# A nanobody against chorismate mutase, step by step

The starting design is a nanobody (VHH) lying across a largely helical, acidic face of chorismate mutase from Methanomicrobia, possibly a single domain of the enzyme. Every structure and outcome here is a prediction, and none rests on a binding measurement.

Target: MDLSAVREEIRKIDLKIAELIKARTDLAIHVYKAKKEQNFAIVDNKQVEDVLRRAEEFAIANGLNSDAMKRIFEILIEMNTDEQERFLREGIE

Starting design: QVQLQESGGGLVQAGGSLRLSCAASGSLSNFKYLTWYRQAPGKQREWVATMDSSGSTYYASSVEGRFTLSRDNAKNTVYLQMNSLKPEDTAVYYCNLREKVYYYWGQGTQVTVSS

Predicted structure:
């Protein structure tokens, strides 16, 4: 497989990653509404710890850098919670 | 592990003022959002005010113009100045600070506004 062919496959994978990040971030409205219904009972730091632990475990099991995987998921969580903060300020039902 | 301590609650006559404090065990610059919530008996917890990392402030419509959020970085303390208090402001007030991905809550401080 030449370099050009490998680069094309990477571009296809990058698009899928971007689409999944979009889909994940789009769930922020549903998380926000669920928290609001539960009287803003925090989906607490335990949930964040669970997400990060699963990401680290997946990385270890598949020969990936676990610290890098954790940093990626921290960014994904932050993107989601930033949307929730915006909904709160904007008064979303 | 960040610890928050709220203070400044109490009993006040309608039209009066109170200043709530939330002292953090660490630097306020570590937090992206500094937020106050309140909860009256039998009601859902209600958002009151937020300060973001740029220092911009946002208020629920029920308190805008009457409440002012501020901070003192030297004391690692967030303040909620509450003026023109009404009986409907009666609630337990909670401080919430958000670091990047983690949230921290105080224990709450009671505010009671008598008519």
């Amino acid at each position: 497989m030449d370099l050009s062919a490998v680069r094309e496959e990477i571009r296809k994978i990058d698009l899928k990653i971007a689409e999944l990040i979009k889909a994940r971030t789009d769930l922020a409205i549903h998380v926000y509404k669920a928290k609001k219904e539960q009287n803003f009972a925090i989906v607490d730091n335990k949930q964040v710890e669970d997400v990060l632990r699963r990401a680290e475990e997946f990385a270890i099991a598949n020969g990936l850098n676990s610290d890098a995987m954790k940093r990626i998921f921290e960014i994904l969580i932050e993107m989601n919670t930033d949307e929730q903060e915006r909904f709160l300020r904007e008064g979303i039902e | 592990q960040v610890q928050l301590q709220e203070s400044g609650g109490g009993l006040v006559q309608a039209g009066g003022s109170l200043r709530l404090s939330c002292a953090a065990s660490g630097s306020l610059s570590n937090f992206k959002y500094l937020t106050w919530y309140r909860q009256a008996p039998g009601k859902q917890r209600e958002w009151v005010a937020t300060m973001d990392s740029s220092g911009s402030t946002y208020y629920a419509s029920s308190v805008e113009g009457r409440f002012t959020l501020s901070r003192d970085n030297a004391k690692n303390t967030v303040y909620l100045q509450m003026n023109s208090l009404k009986p409907e402001d009666t609630a337990v007030y909670y401080c919430n600070l958000r670091e990047k991905v983690y949230y921290y809550w105080g224990q709450g401080t009671q505010v009671t506004v008598s008519s």

Residues are numbered sequentially along each chain, without an antibody numbering scheme. The binder's CDR3 loop runs along the target's N45, V48, E49, E74, I77, E78 and T81. Binder K32 and R98 form salt bridges with target D82, while binder Y33 and Y58 rest against target E85 and R89, respectively. The framework meets the target's N39, F40, L88 and R89.

Each step makes substitutions in the binder and is compared with the baseline, the best design so far.

## 1. Y33F + Y58I

Problem: What does Y33F + Y58I, in CDR1 and CDR2, do to the starting design?

Solution: It is predicted to weaken binding. The tyrosines lie against target E85 and R89, and both replacements lack a hydroxyl for these charged neighbours. The complex cannot be modelled reliably, so that explanation is tentative.

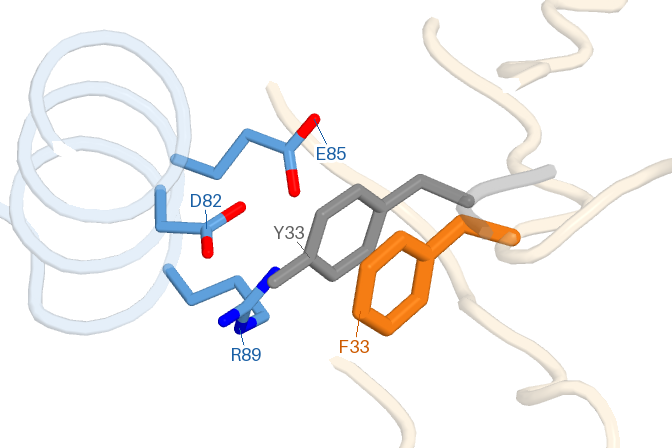
Y33F near target D82, E85 and R89, with the old side chain gray, the new one orange and target residues blue. The close-ups each come from a single predicted structure, whose polar contacts are dashed; the text counts only contacts that most of the models share.

## 2. Y58W + Y104Q

Problem: How does Y58W + Y104Q, in CDR2 and CDR3, fare?

Solution: This pair is predicted to weaken binding. In the baseline, binder Y58 leans on target R89 and Y104 only grazes target N45. The variant's placement is uncertain, leaving the cause unclear.

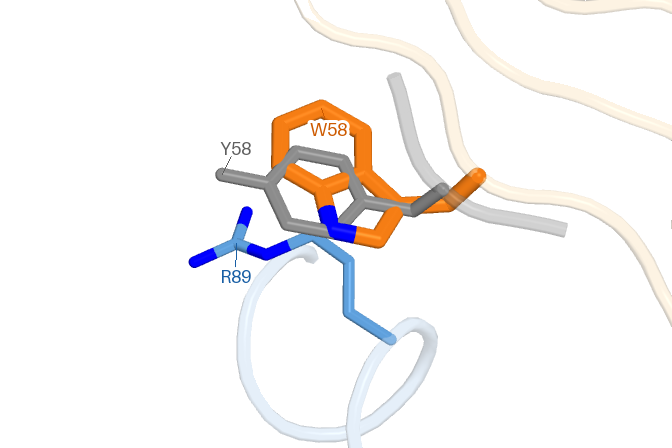
Y58W beside target R89.

## 3. Y33V + Y102Q + Y103K

Problem: What happens when Y33V + Y102Q + Y103K replaces three tyrosines?

Solution: Predicted binding stays about the same, so the baseline stands. Binder V33 still meets target E85. Q102 gives up target V48 and E49 but hydrogen-bonds to N45, and K103 touches target V43 while approaching the like-charged K35. Binder K32 loses its salt bridge and R98 gains one with target E85, so the changes may cancel.

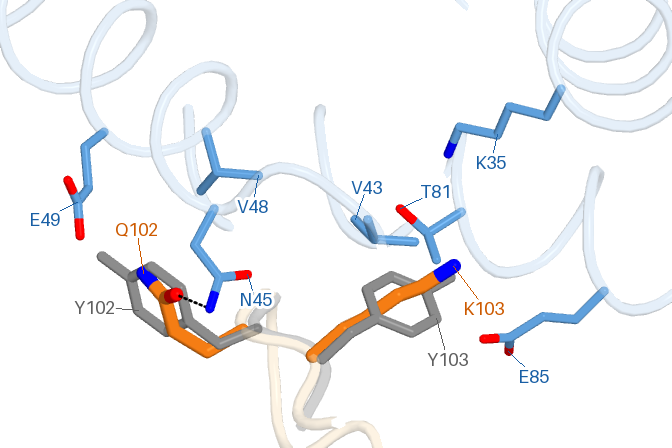
Y103K and Y102Q near target K35, V43, N45, V48 and E49.

## 4. K32I + Y102Q + Y103F

Problem: And K32I + Y102Q + Y103F, in CDR1 and CDR3?

Solution: It is predicted to weaken binding greatly, and no dependable complex emerges. Isoleucine cannot keep binder K32's salt bridge to target D82. Y102Q is tolerated in step 3, which suggests that the other substitutions, or the combination, matter.

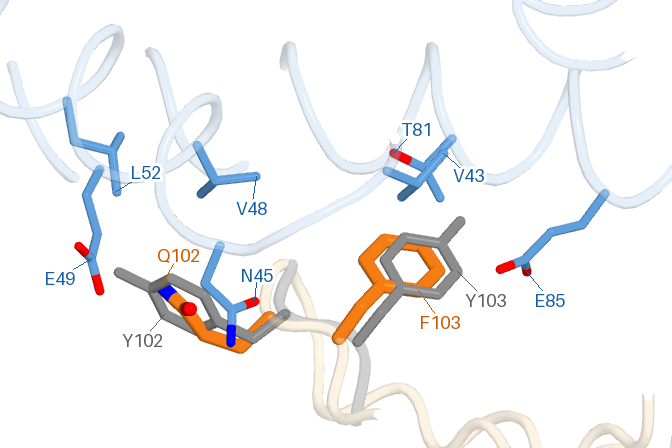
Y102Q and Y103F near target V43, N45, V48 and E49.

## 5. Y33R + Y58H + Y102D

Problem: What comes of the polar substitutions Y33R + Y58H + Y102D?

Solution: They are predicted to weaken binding sharply. The tyrosines cover target E85, R89 and the N45, V48, E49 patch. Binder D102 might be repelled by target E49, but the model is too uncertain to tell.

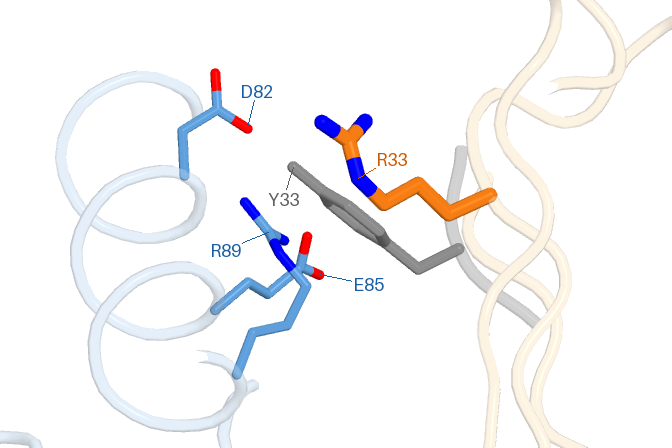
Y33R near target D82, E85 and R89.

## 6. Y58N + Y103R

Problem: Does Y58N + Y103R, in CDR2 and CDR3, change anything?

Solution: It is predicted to weaken binding. Binder R103 adds salt bridges to target D44 and E85 but sits near the positive K35. The smaller N58 loses touch with target R89. The new charge pairs apparently fail to cover the losses.

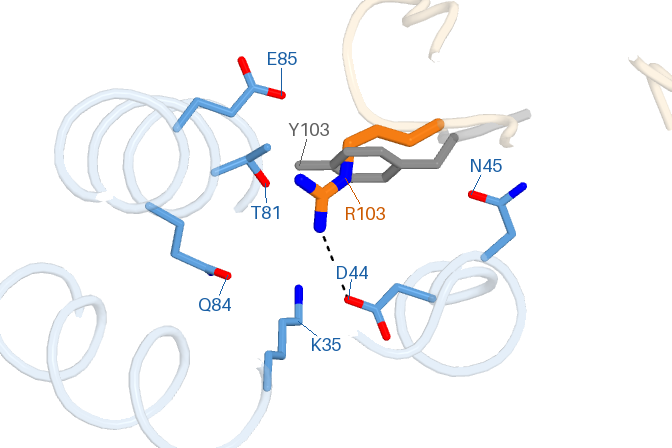
Y103R near target K35, D44, N45 and E85.

## 7. K32L + Y58F

Problem: What is the effect of the hydrophobic pair K32L + Y58F?

Solution: The pair is predicted to weaken binding. Binder F58 keeps the contact with target R89, whereas L32 loses the salt bridge to target D82 and finds no lasting partner. The missing charge is a plausible cause, though it is not isolated.

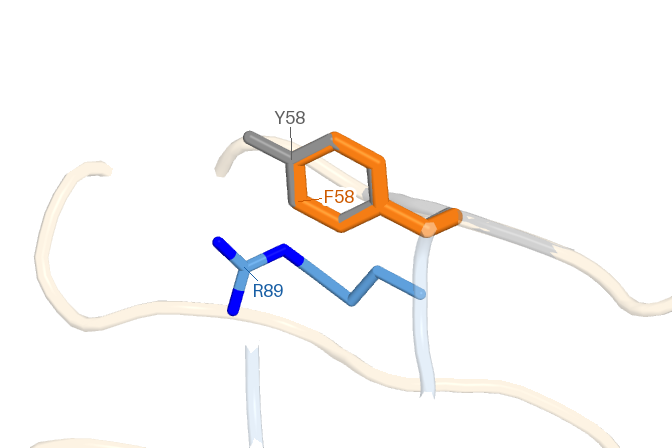
Y58F beside target R89.

## 8. Y58W + V101I

Problem: What if Y58W + V101I enlarges a side chain in both CDR2 and CDR3?

Solution: Predicted binding is essentially unchanged, and neither substitution is kept. Binder W58 still rests on target R89. I101 retains target V48, E74 and I77 and adds E78, but binder K100 loses E78, perhaps an even trade.

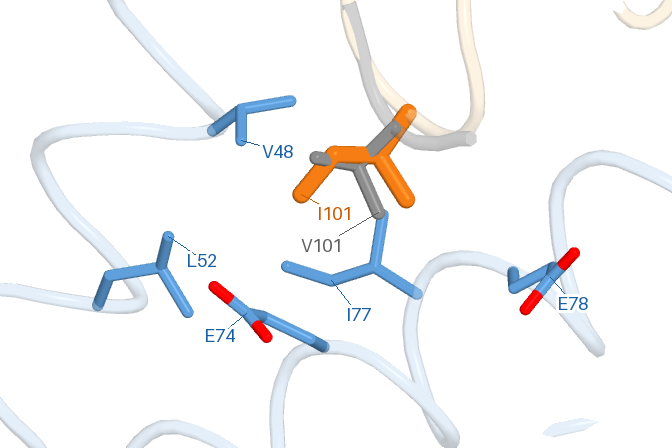
V101I among target V48, E74, I77 and E78.

## 9. K32E + Y33T + R98F

Problem: How does the baseline respond to K32E + Y33T + R98F, in CDR1 and CDR3?

Solution: The set is predicted to weaken binding substantially, with no trustworthy placement. Both binder partners of target D82 go, one turning negative, as does the ring against target E85. Charge mismatch is a likely reason.

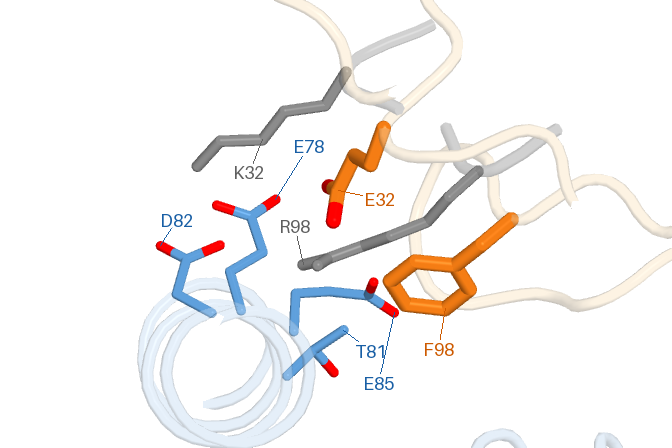
R98F and K32E near target E78, T81, D82 and E85.

## 10. K100Y + Y102S

Problem: What does K100Y + Y102S do within CDR3?

Solution: It is predicted to weaken binding by a wide margin. A ring replaces the lysine against target E78, and serine is probably too short to cover target V48 and E49 as tyrosine does. The unreliable model cannot separate these effects.

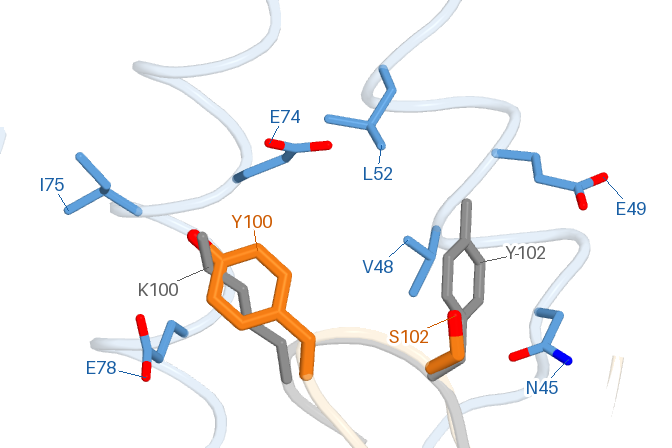
K100Y and Y102S near target N45, V48, E49, E74 and E78.

## 11. R98K + Y102H

Problem: How do the CDR3 substitutions R98K + Y102H compare with the baseline?

Solution: They leave predicted binding about level and are not kept. Binder K98 holds the hydrogen bond to target T81 but loses the salt bridge to D82. H102 trades contact with target V48 for a hydrogen bond to E49, which may compensate.

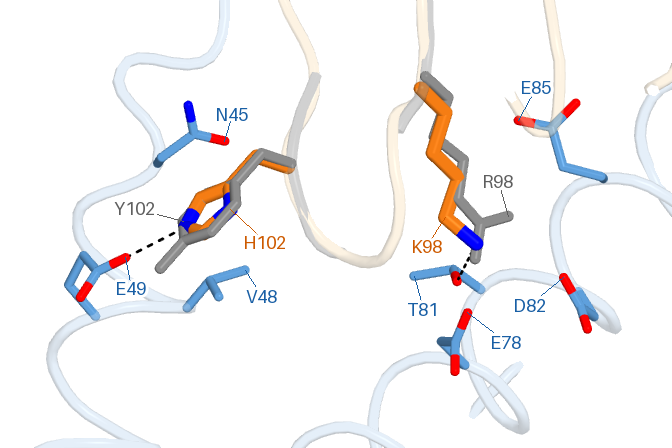
R98K and Y102H near target N45, E49, T81 and D82.

## 12. Y33K + Y102K

Problem: What follows from Y33K + Y102K, which adds lysines to CDR1 and CDR3?

Solution: This is predicted to weaken binding. The lysines form salt bridges with target E85 and E49, respectively, yet binder K33 lies near the positive target R89 and K102 leaves target V48. Contacts from binder R45 and Y58 also vanish, so the new bridges seem a poor exchange.

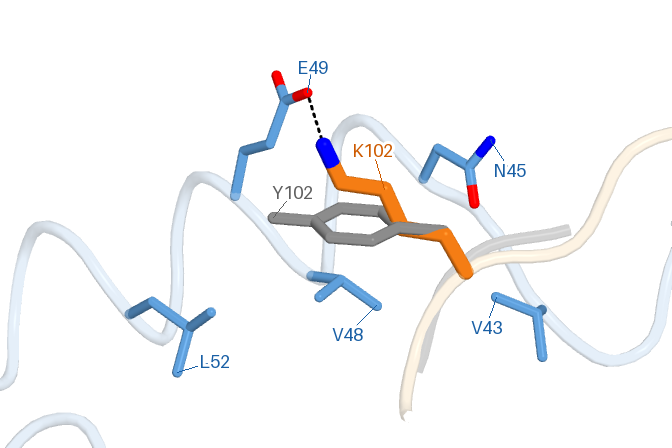
Y102K near target N45, V48 and E49.

## 13. Y102M + Y104K

Problem: Where does Y102M + Y104K, both in CDR3, lead?

Solution: It is predicted to weaken binding. Binder M102 touches the same target residues as tyrosine, and K104 makes no persistent contact. Binder K100 and V101 slip from target E78 and E74, respectively, hinting at a less well seated loop.

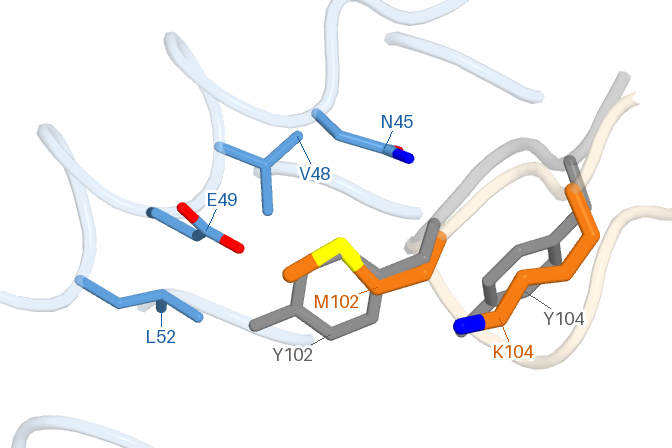
Y102M and Y104K near target N45, V48, E49 and L52.

## 14. K100F + Y103A

Problem: What happens with K100F + Y103A in CDR3?

Solution: The pair is predicted to strengthen binding greatly and becomes the baseline. Binder F100 spans target E74 as well as E78, probably lying on their hydrocarbon stems. A103 keeps the backbone hydrogen bond to target N45 and touches V43. The framework gains contact with target Q38, A41 and I42 while losing some with L88 and R89. A smaller residue at 103 may allow this reseating, but neither substitution is tested alone.

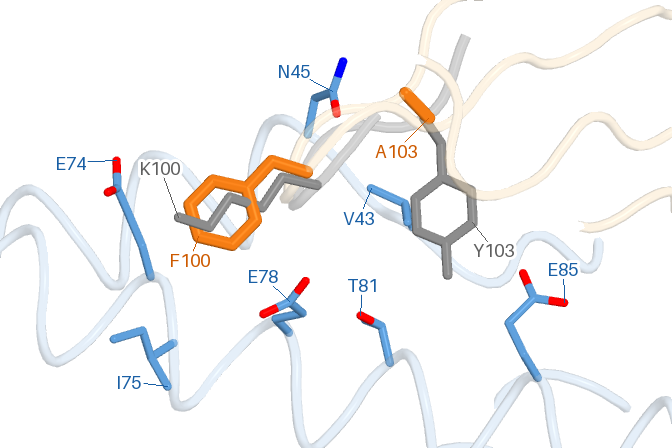
K100F and Y103A near target V43, N45, E74 and E78.

## 15. Y58W + V101I

Problem: How does Y58W + V101I, the pair from step 8, fare on this baseline?

Solution: Here it is predicted to strengthen binding, and it is carried forward. Binder W58 keeps target L88 and R89 but loses tyrosine's hydrogen bond to E85. I101 again reaches target E78, now without displacing its neighbour, which may explain the difference. Binder D52 and R98 gain salt bridges with target R89 and E85, respectively.

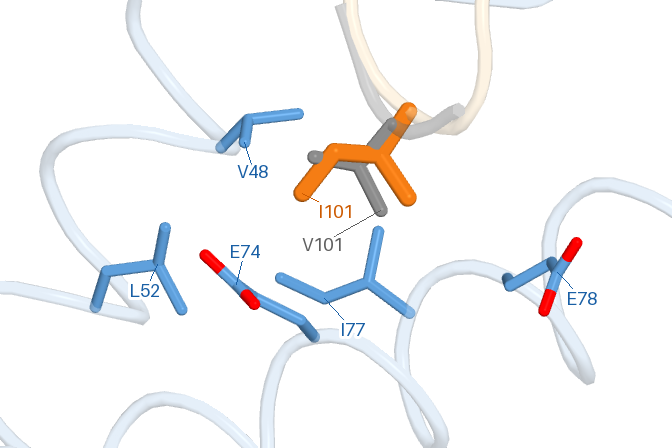
V101I among target V48, E74, I77 and E78.

## 16. Y33F + D52K + S56E

Problem: What does Y33F + D52K + S56E do in CDR1 and CDR2?

Solution: It is predicted to weaken binding markedly. Binder F33 still meets target E85, and E56, like the serine, only brushes target R89. K52 loses the salt bridge to R89, making this charge reversal the main suspect.

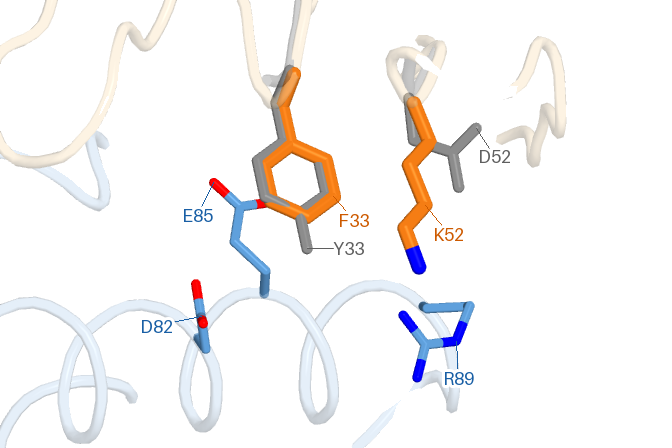
Y33F and D52K near target D82, E85 and R89.

## 17. Y33G + W58E

Problem: What results when Y33G + W58E replaces two aromatic residues?

Solution: The change is predicted to weaken binding considerably. Binder G33 leaves target E85, and E58 loses target L88 without forming a salt bridge to R89. Framework contacts with target E37, F40 and I42 also drop away, suggesting that the rings help seat the binder.

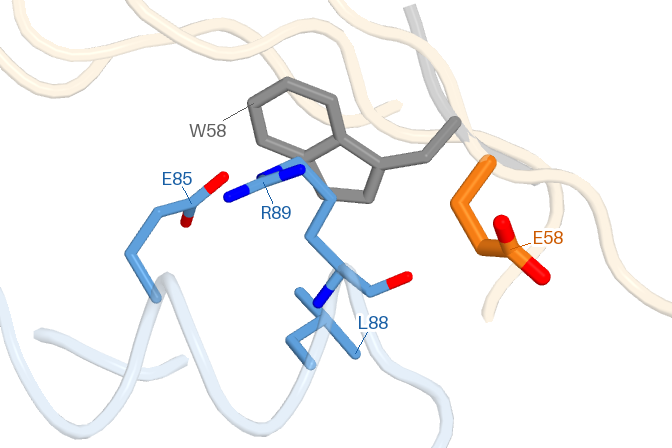
W58E near target E85, L88 and R89.

## 18. F31V + E99I + Y102W

Problem: What is the outcome of F31V + E99I + Y102W, in CDR1 and CDR3?

Solution: The set is predicted to strengthen binding and becomes the baseline. Binder W102 keeps target N45, V48 and E49, and its larger ring reaches the hydrophobic L52, plausibly outweighing binder W58's lost contact with target L88. Binder positions 31 and 99 have no stable target contact before or after, though removing a negative charge near an acidic face could help.

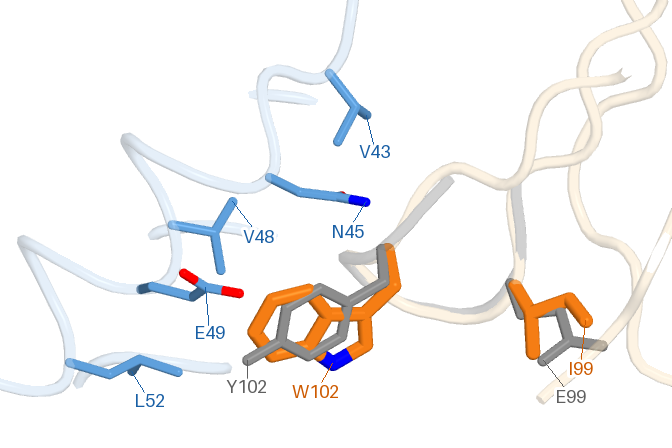
Y102W and E99I near target N45, V48, E49 and L52.

## 19. F100R + A103Q

Problem: How does F100R + A103Q, in CDR3, compare?

Solution: It is predicted to weaken binding severely. Binder R100 exchanges ring contact with target E74 and E78 for a salt bridge to E74, and Q103 adds a hydrogen bond to the backbone of target V43. The framework loses interactions with target Q38, F40 and I42, suggesting that the seating gained in step 14 is partly undone.

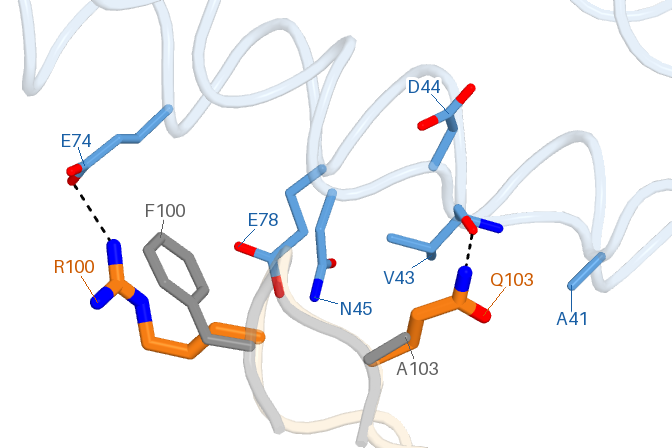
A103Q and F100R near target V43, N45, E74 and E78.

## The resulting design

The best design comes from step 18 and carries F31V + Y58W + E99I + K100F + V101I + Y102W + Y103A. Its interface is modelled with confidence, and it is predicted to bind much more strongly than the start.

Final design: QVQLQESGGGLVQAGGSLRLSCAASGSLSNVKYLTWYRQAPGKQREWVATMDSSGSTWYASSVEGRFTLSRDNAKNTVYLQMNSLKPEDTAVYYCNLRIFIWAYWGQGTQVTVSS

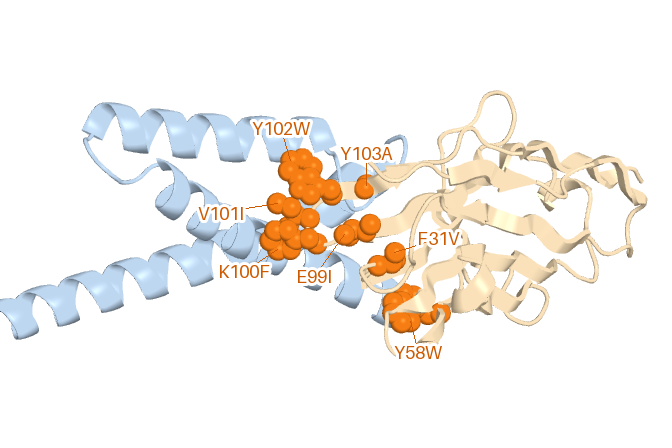
The final complex, with the target pale blue, the binder pale orange and side chains that differ from the start as orange spheres.

## What this target wants

The predictions favor a hydrophobic CDR3, despite the target's acidity: phenylalanine at binder position 100 over target E74 and E78, isoleucine at 101 against target V48 and I77, and tryptophan at 102 reaching target L52. Alanine suits binder position 103, where the backbone supplies the hydrogen bond to target N45. Because substitutions come in groups, individual credit remains an inference.

Around this core, the models favor positive side chains at binder 32 and 98 facing target D82, and aspartate at 52 and an aromatic ring at 58 near target R89. Binder Y33 covers target E85, though valine is tolerated in one combination. Framework residues Y37, Q44, R45 and W47 hold the target's stretch from E37 to I42.

The predictions argue against removing the charge at binder 32, reversing it at 52, or putting serine or aspartate at 102. Avoid trading well-fitted rings for charged side chains just to add salt bridges, since the variants that do so here gain nothing in predicted binding.